The site on this bacterial TetR family transcriptional regulator posed a mixed chemical problem: a helical surface rich in aromatic side chains lay beside polar groups and an arginine-bearing loop. A binder had to cover the greasy surface while accommodating the charges nearby. All structures and binding effects described here were computed, not measured.

Target sequence: MPRPKEDEREDVRALVLEKAKALFLRIGYNKITMRKIAEEIGYTPGTIYLYFKNKEEILYELHNQGFELLYQYKLNVARAANSSAFDRLREGGKTYLAFAFDHPDYYELMFNMPEPHHFLTCLQEAESGERGVTQIDYAMRSYEFLKQTILDCISEGSLPDADPDVMTFAFWSFVHGVVSLTIRKRIPYPQAASQAFAVAAIDFFMHIIHQQLSHTEHKELS

Starting sequence of the 65-residue minibinder: MSELAKFLESLARNGVREGNNKATLVALADMETYSQFVAKDEEEARQVEEAIDEIIEMWAEKLAS

Structure prediction before any mutation:
Amino acid sequence: MPRPKEDEREDVRALVLEKAKALFLRIGYNKITMRKIAEEIGYTPGTIYLYFKNKEEILYELHNQGFELLYQYKLNVARAANSSAFDRLREGGKTYLAFAFDHPDYYELMFNMPEPHHFLTCLQEAESGERGVTQIDYAMRSYEFLKQTILDCISEGSLPDADPDVMTFAFWSFVHGVVSLTIRKRIPYPQAASQAFAVAAIDFFMHIIHQQLSHTEHKELS
Amino acid sequence: MSELAKFLESLARNGVREGNNKATLVALADMETYSQFVAKDEEEARQVEEAIDEIIEMWAEKLAS
């Protein structure tokens, strides 16, 4: 039984992506060239160009792989969550952290390469309808998933009726900050305890938010 | 620094002083993202990063004592 040519092309394409990922992380995105990637896998640059126009396209595909994996993590939490949207939001933050600890290589690629602001530029361009960003599908799906959870919280009354994009970014910003500090080993806790402490910090933050919503009821004479 | 950056710094320093490690991490997390994505220019980002480094040093000393 002859094998499809598509399988052979996907094998080489996947190999290029895996080796480029390792090089970007080990050496730094800005120092890597298409020629260096070809050398690492034993191909000519011409062969690599059959699959990718430039290293930017390679990085964008790696971003999409990372966001696809993150999206699968989020889907698993949605099925396992308790009854409220607020509980799903809290567990979503923990799952984002778990993704970052399980896949720190993808996390670094997704949020820090080529530079820390890149993913925000992609989201802004997608909102404005600008062309030129090739990794929108899974990044936008991950954003939309978080935003839908925020919208569900608003609908159930566990978050105020305010701009859901602002709240989505604010929630992501908090979780990203926890992940960034932890992965960069900036917190003065042993690495073995870092994830458990990060989870506890997320629980603490969510508890404070929940407590403030329940404290909208007036106990003092009004 | 902006009023938001000053507020976040105040929260982080208070967390260290009170020995509230979870509140300290929460405030530092928001400072970290602020320096990367919200700071109005490179000077403000640098000021916030310096504050983060100072607070982390204070926090490490507190944990060791």

Each round changed the best design so far, called the template, and was compared with it.

## Round 1: E49K and A60L

Both changes lay in binder helix 3, where Glu49 formed a salt bridge with target Arg186 and Ala60 rested against target Pro188. Once they were in the sequence, predicted affinity was lower, so the template stayed. Leu60 still met Pro188, but Lys49 found no steady partner, and binder Glu32 lost its own bridge to Arg186. A positive charge near that arginine may have been responsible, although the leucine was not tested separately.

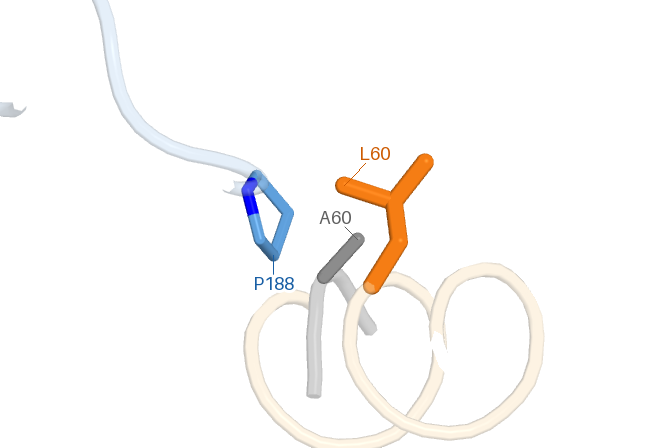
A60L beside target Pro188, with the old side chain in gray, the new one in orange and the target in blue. Here and below, any dashes link polar atoms that lie close in one sampled model; a bond that most other predictions lack is treated as absent in the text.

## Round 2: I52L

Binder Ile52, in helix 3, only grazed target Arg186. In this model, I52L appeared to leave the binder far worse at binding, with no reliable placement on the target. So marginal a contact did not explain so large a loss.

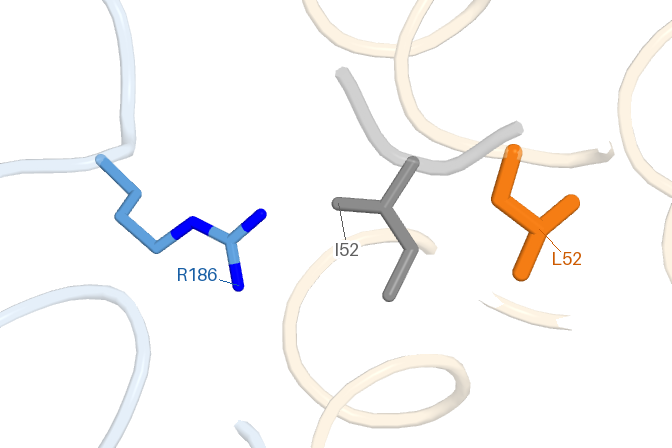
I52L overlaid on the template's pose, near target Arg186.

## Round 3: E32R

Glu32, in binder helix 2, lay against target Gly177, Ser180 and Leu181, hydrogen-bonded to Ser180, and formed salt bridges with Arg184 and Arg186. In a word, the prediction for E32R was worse, and by a wide margin. No dependable complex emerged, probably because the change set a positive charge against both target arginines.

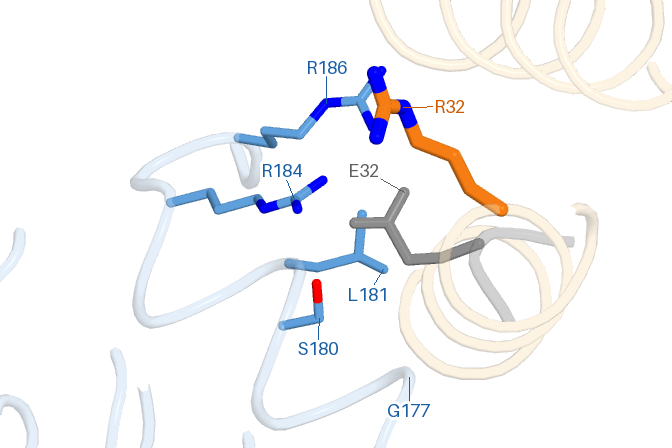
E32R overlaid on the template's pose, among target Gly177, Ser180, Leu181, Arg184 and Arg186.

## Round 4: A29W and L63N

Binder Ala29, in helix 2, sat against target Gly177 and Val178, while Leu63, in helix 3, covered target Pro188 and Tyr189. Introduced together, the changes gave a severely compromised predicted affinity, and the binder's position became uncertain. Tryptophan may have been too large to fit so near the target's backbone, or asparagine too polar for the loop's rings.

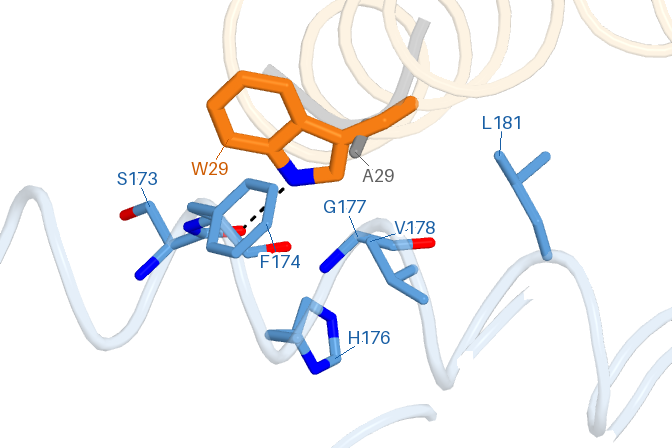
A29W with target Phe174, Gly177, Val178 and their neighbours.

## Round 5: E32G and F37I

In binder helix 2, Glu32 engaged target Ser180, Arg184 and Arg186, and Phe37 nestled among target Pro116, Phe119, Leu120, Trp172 and His176. There was reason to expect much weaker binding from this pair, which yielded no trustworthy bound structure. Glycine removed the carboxylate and tends to loosen helices, while isoleucine lacked the broad aromatic face. Either could have caused the loss.

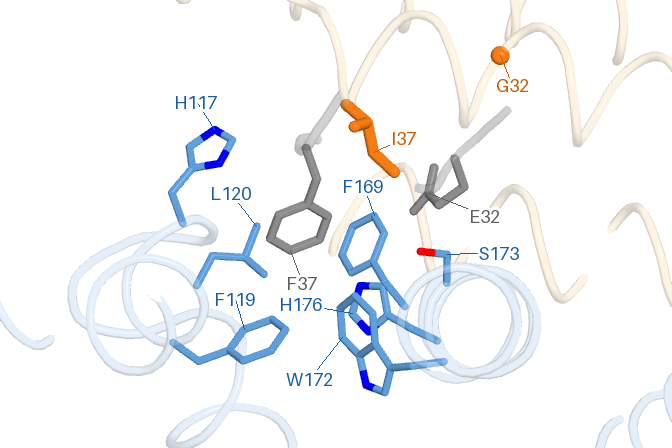
F37I and E32G overlaid on the template's pose, with target residues including Phe119, Leu120, Trp172 and His176.

## Round 6: F37D

This change affected only binder Phe37, in its pocket by target Leu120 and Trp172. With F37D, the complex was predicted to form far less readily, and its geometry was unresolved. A short, charged side chain would probably leave this largely nonpolar pocket unfilled and be costly to strip of water.

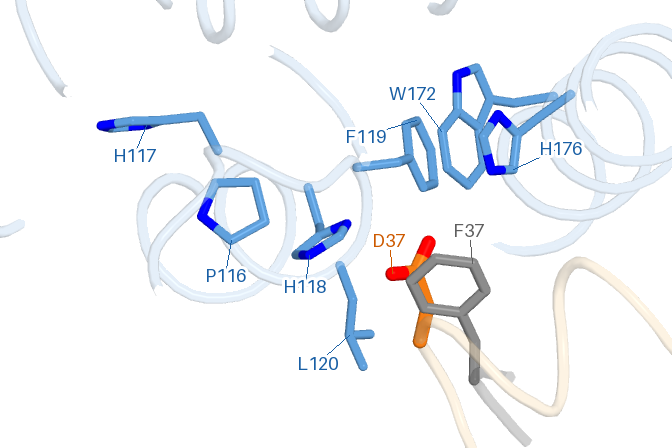
F37D with target Pro116, Phe119, Leu120, Trp172, His176 and nearby residues.

## Round 7: Q36N and L63F

Binder Gln36, in helix 2, hydrogen-bonded to target His176 and Ser180 and, through its backbone, to His117. Binder Leu63 touched target Pro188 and Tyr189. With both changes in place, computed affinity was far lower and the binder could not be positioned reliably. The shorter asparagine may have failed to reach its partners, or phenylalanine may have crowded the loop.

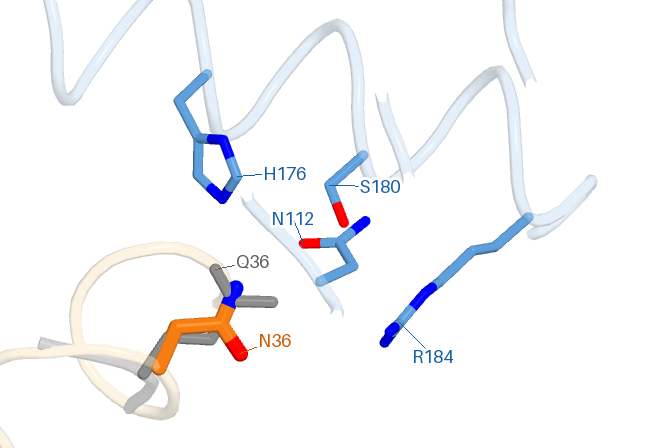
Q36N with target Asn112, His176, Ser180 and Arg184.

## Round 8: N21D

Asn21, early in binder helix 2, hydrogen-bonded to target Tyr189 and leaned on Phe197. N21D appeared to leave the modelled binder much worse at binding, without a well-defined complex. Because aspartate is almost the same size as asparagine, the likely cause was the new charge beside these aromatic rings.

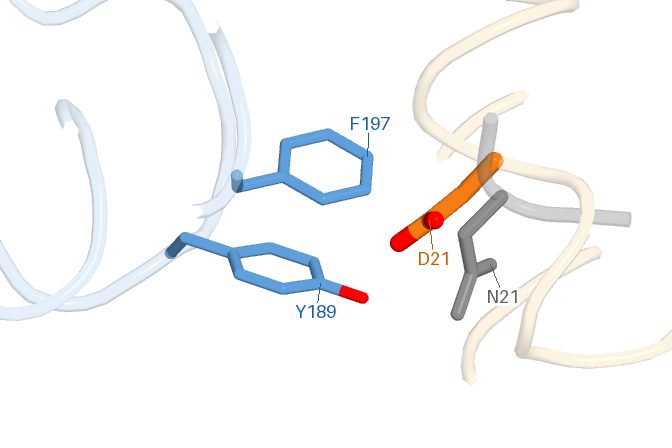
N21D overlaid on the template's pose, beside target Tyr189 and Phe197.

## Round 9: I52D and I56E

In binder helix 3, Ile56 lay along target Arg186, which Ile52 just brushed. The computed verdict on the pair was far worse, and no credible binding arrangement remained. Although acids can pair with arginine, these replaced nonpolar side chains that may have supported the binder's own fold as well as the interface.

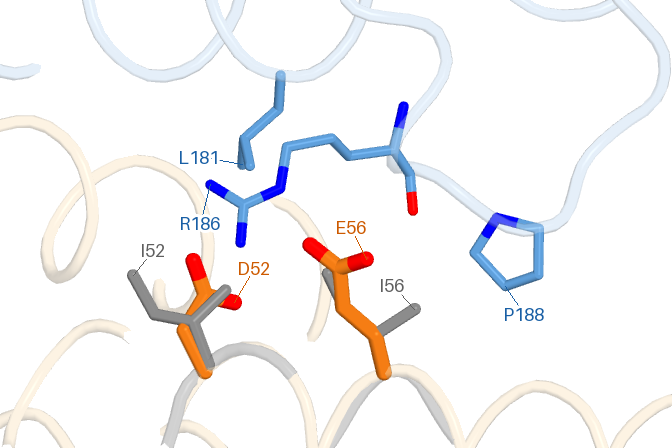
I56E and I52D overlaid on the template's pose, near target Leu181, Arg186 and Pro188.

## Round 10: V26K

Val26, in binder helix 2, contacted target Phe174, Phe204 and Phe205. Introduced into the binder, V26K gave an improved predicted affinity, and this variant became the template. Lys26 kept Phe174 and Phe205, perhaps through the hydrocarbon part of its side chain, but lost Phe204. Binder Ala29 gained target Phe174, while binder Leu25 and Phe37 lost target Ala201 and Phe119, respectively. These shifts did not clearly explain the improvement.

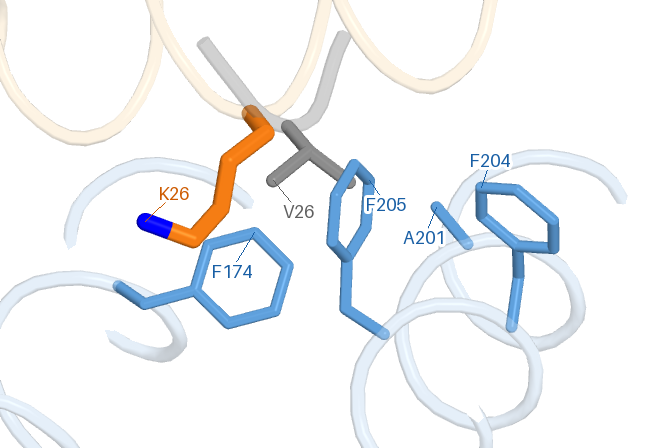
V26K with target Phe174, Ala201, Phe204 and Phe205.

## Round 11: K26T and A29S

Binder Lys26 lay against target Phe174 and Phe205, and Ala29, a helical turn along, against target Phe174, Gly177 and Val178. The calculation gave reason to expect far weaker binding after these changes, with no convincing placement of the binder. Each put a hydroxyl against nonpolar surface, where it may have lacked a hydrogen-bond partner, but their effects could not be separated.

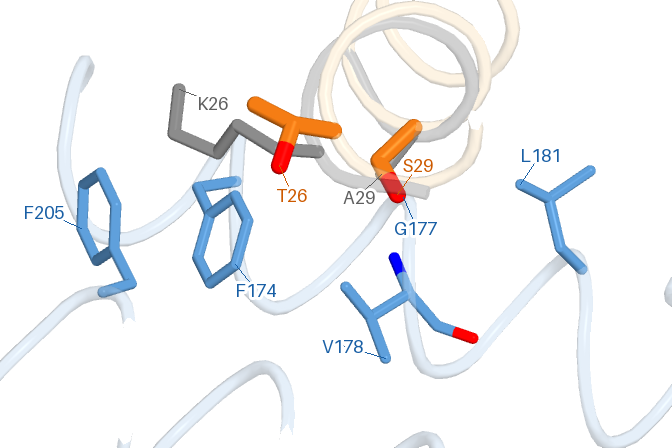
A29S and K26T with target Phe174, Gly177, Val178, Leu181 and Phe205.

## Round 12: D30F and E49Q

Binder Asp30, in helix 2, made only glancing contact with target Ser173 and Phe174, and binder Glu49 was paired with target Arg186. After both changes, the complex was predicted to form more readily, and both entered the template. Phe30 settled against Ser173 and Phe174, while Gln49 held Arg186 through a hydrogen bond. Binder Thr33, Gln36 and Phe37 picked up target Trp172, Asn112 and Phe111, respectively, although binder Glu32 lost its bridge to target Arg184. Trading a charge for a ring beside Phe174 plausibly helped, but neither change was tested alone.

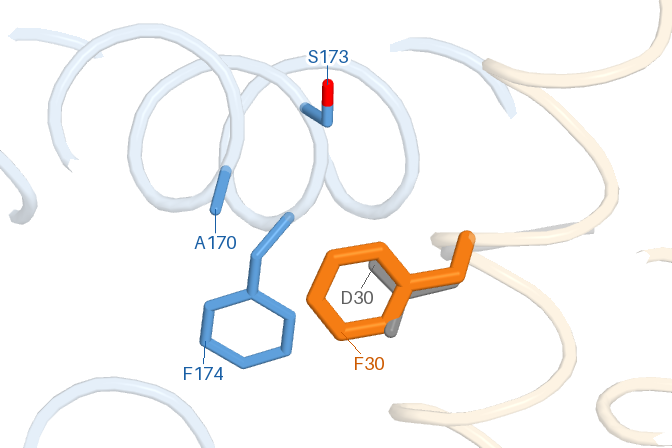
D30F with target Ala170, Ser173 and Phe174.

## Round 13: A29T and F37M

Binder Ala29 now touched target Gly177 and Val178, and binder Phe37 touched target Phe111, Pro116, Trp172 and His176. Once both were replaced, expected affinity was far lower and the bound arrangement was in doubt. Branched threonine may have crowded the close approach between helices, and flexible methionine may have filled the pocket less well than a ring. Both readings fitted the earlier changes at these positions.

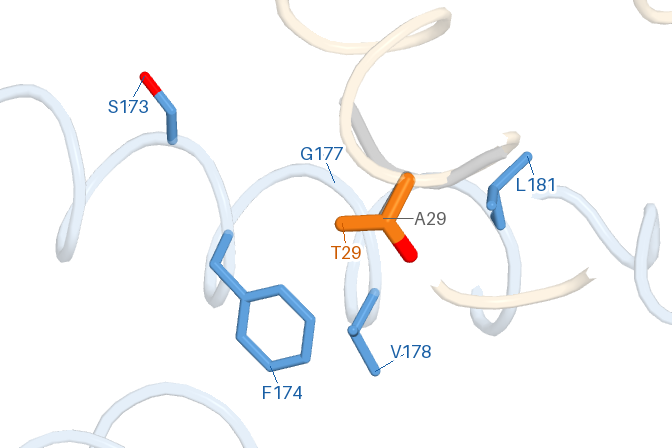
A29T with target Ser173, Phe174, Gly177, Val178 and Leu181.

## Round 14: K26V

This change restored valine in place of binder Lys26, which touched target Phe174 and Phe205. In the model, K26V appeared to leave the binder better at binding, and it was carried forward. Val26 kept both rings and regained Phe204, and binder Ala23, Leu25 and Ala29 gained target Phe204, Ala201 and Phe174, respectively. Binder Leu25, Gln36 and Phe37 in turn lost target Val178, Asn112 and Phe111.

Valine may have completed a nonpolar surface alongside binder Phe30. Since lysine had been favored before Phe30 and Gln49 arrived, the preference here apparently depended on the surrounding sequence.

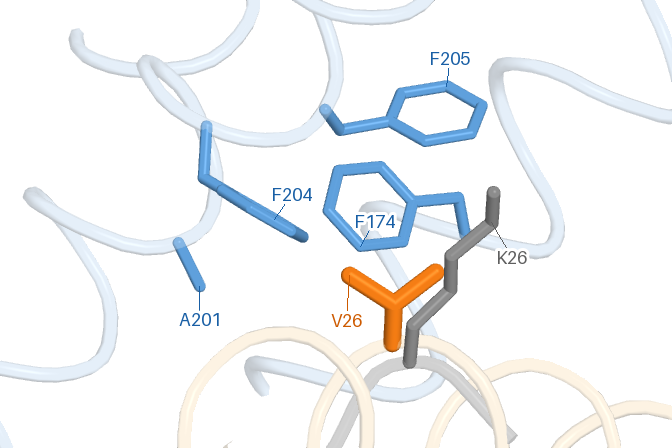
K26V with target Phe174, Ala201, Phe204 and Phe205.

## Round 15: N14D and N21P

Asn14, in binder helix 1, had no lasting contact with the target, whereas binder Asn21 hydrogen-bonded to target Tyr189 and touched Phe197. Summed up briefly, the predicted effect was roughly neutral, and the template was kept. Asp14 likewise found no partner. Pro21 retained Phe197 without the hydrogen bond, and binder Trp59 gained target Tyr189. Proline is uncharged and often tolerated near the start of a helix, which may explain why it fared differently from aspartate there.

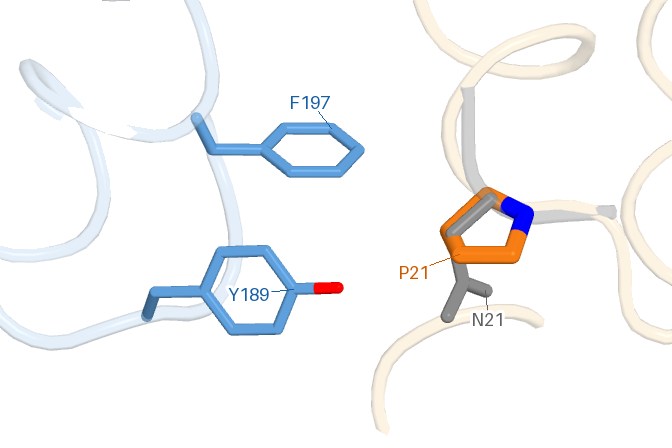
N21P with target Tyr189 and Phe197.

## What the predictions favored

The best design came from round 14. It differed from the start only by D30F and E49Q, and was predicted to bind far better, with a confidently modelled interface.

Final sequence: MSELAKFLESLARNGVREGNNKATLVALAFMETYSQFVAKDEEEARQVQEAIDEIIEMWAEKLAS

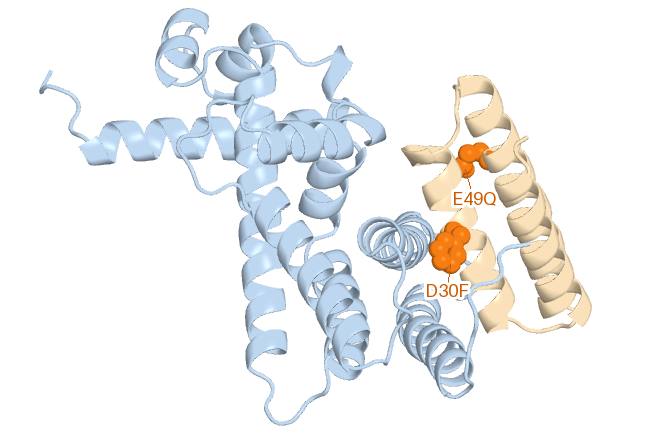
The final complex, with the target in pale blue, the binder in pale orange and the side chains from D30F and E49Q as orange spheres.

Binder helix 2 carried most of the interface. The predictions favored an aromatic Phe37 in the pocket by target Trp172, and an acidic Glu32 facing target Arg184 and Arg186. The best design also set Leu25, Val26 and Phe30 against the target's phenylalanines, a small Ala29 against target Gly177, and Thr33 and Gln36 within hydrogen-bonding reach of that target helix. Helix 3 met target Arg186 with polar Gln49 and acidic Asp53, and covered the loop with nonpolar Ile56, Trp59, Ala60 and Leu63.

The clearest things to avoid in the binder were a positive charge at position 32, a negative charge at 21 or 37, and even a conservative leucine at 52. Bulky or polar residues at 29, a shorter side chain at 36, lysine at 49, acids at 52 and 56, and replacements for Leu63 were also disfavored, though only on the evidence of paired changes.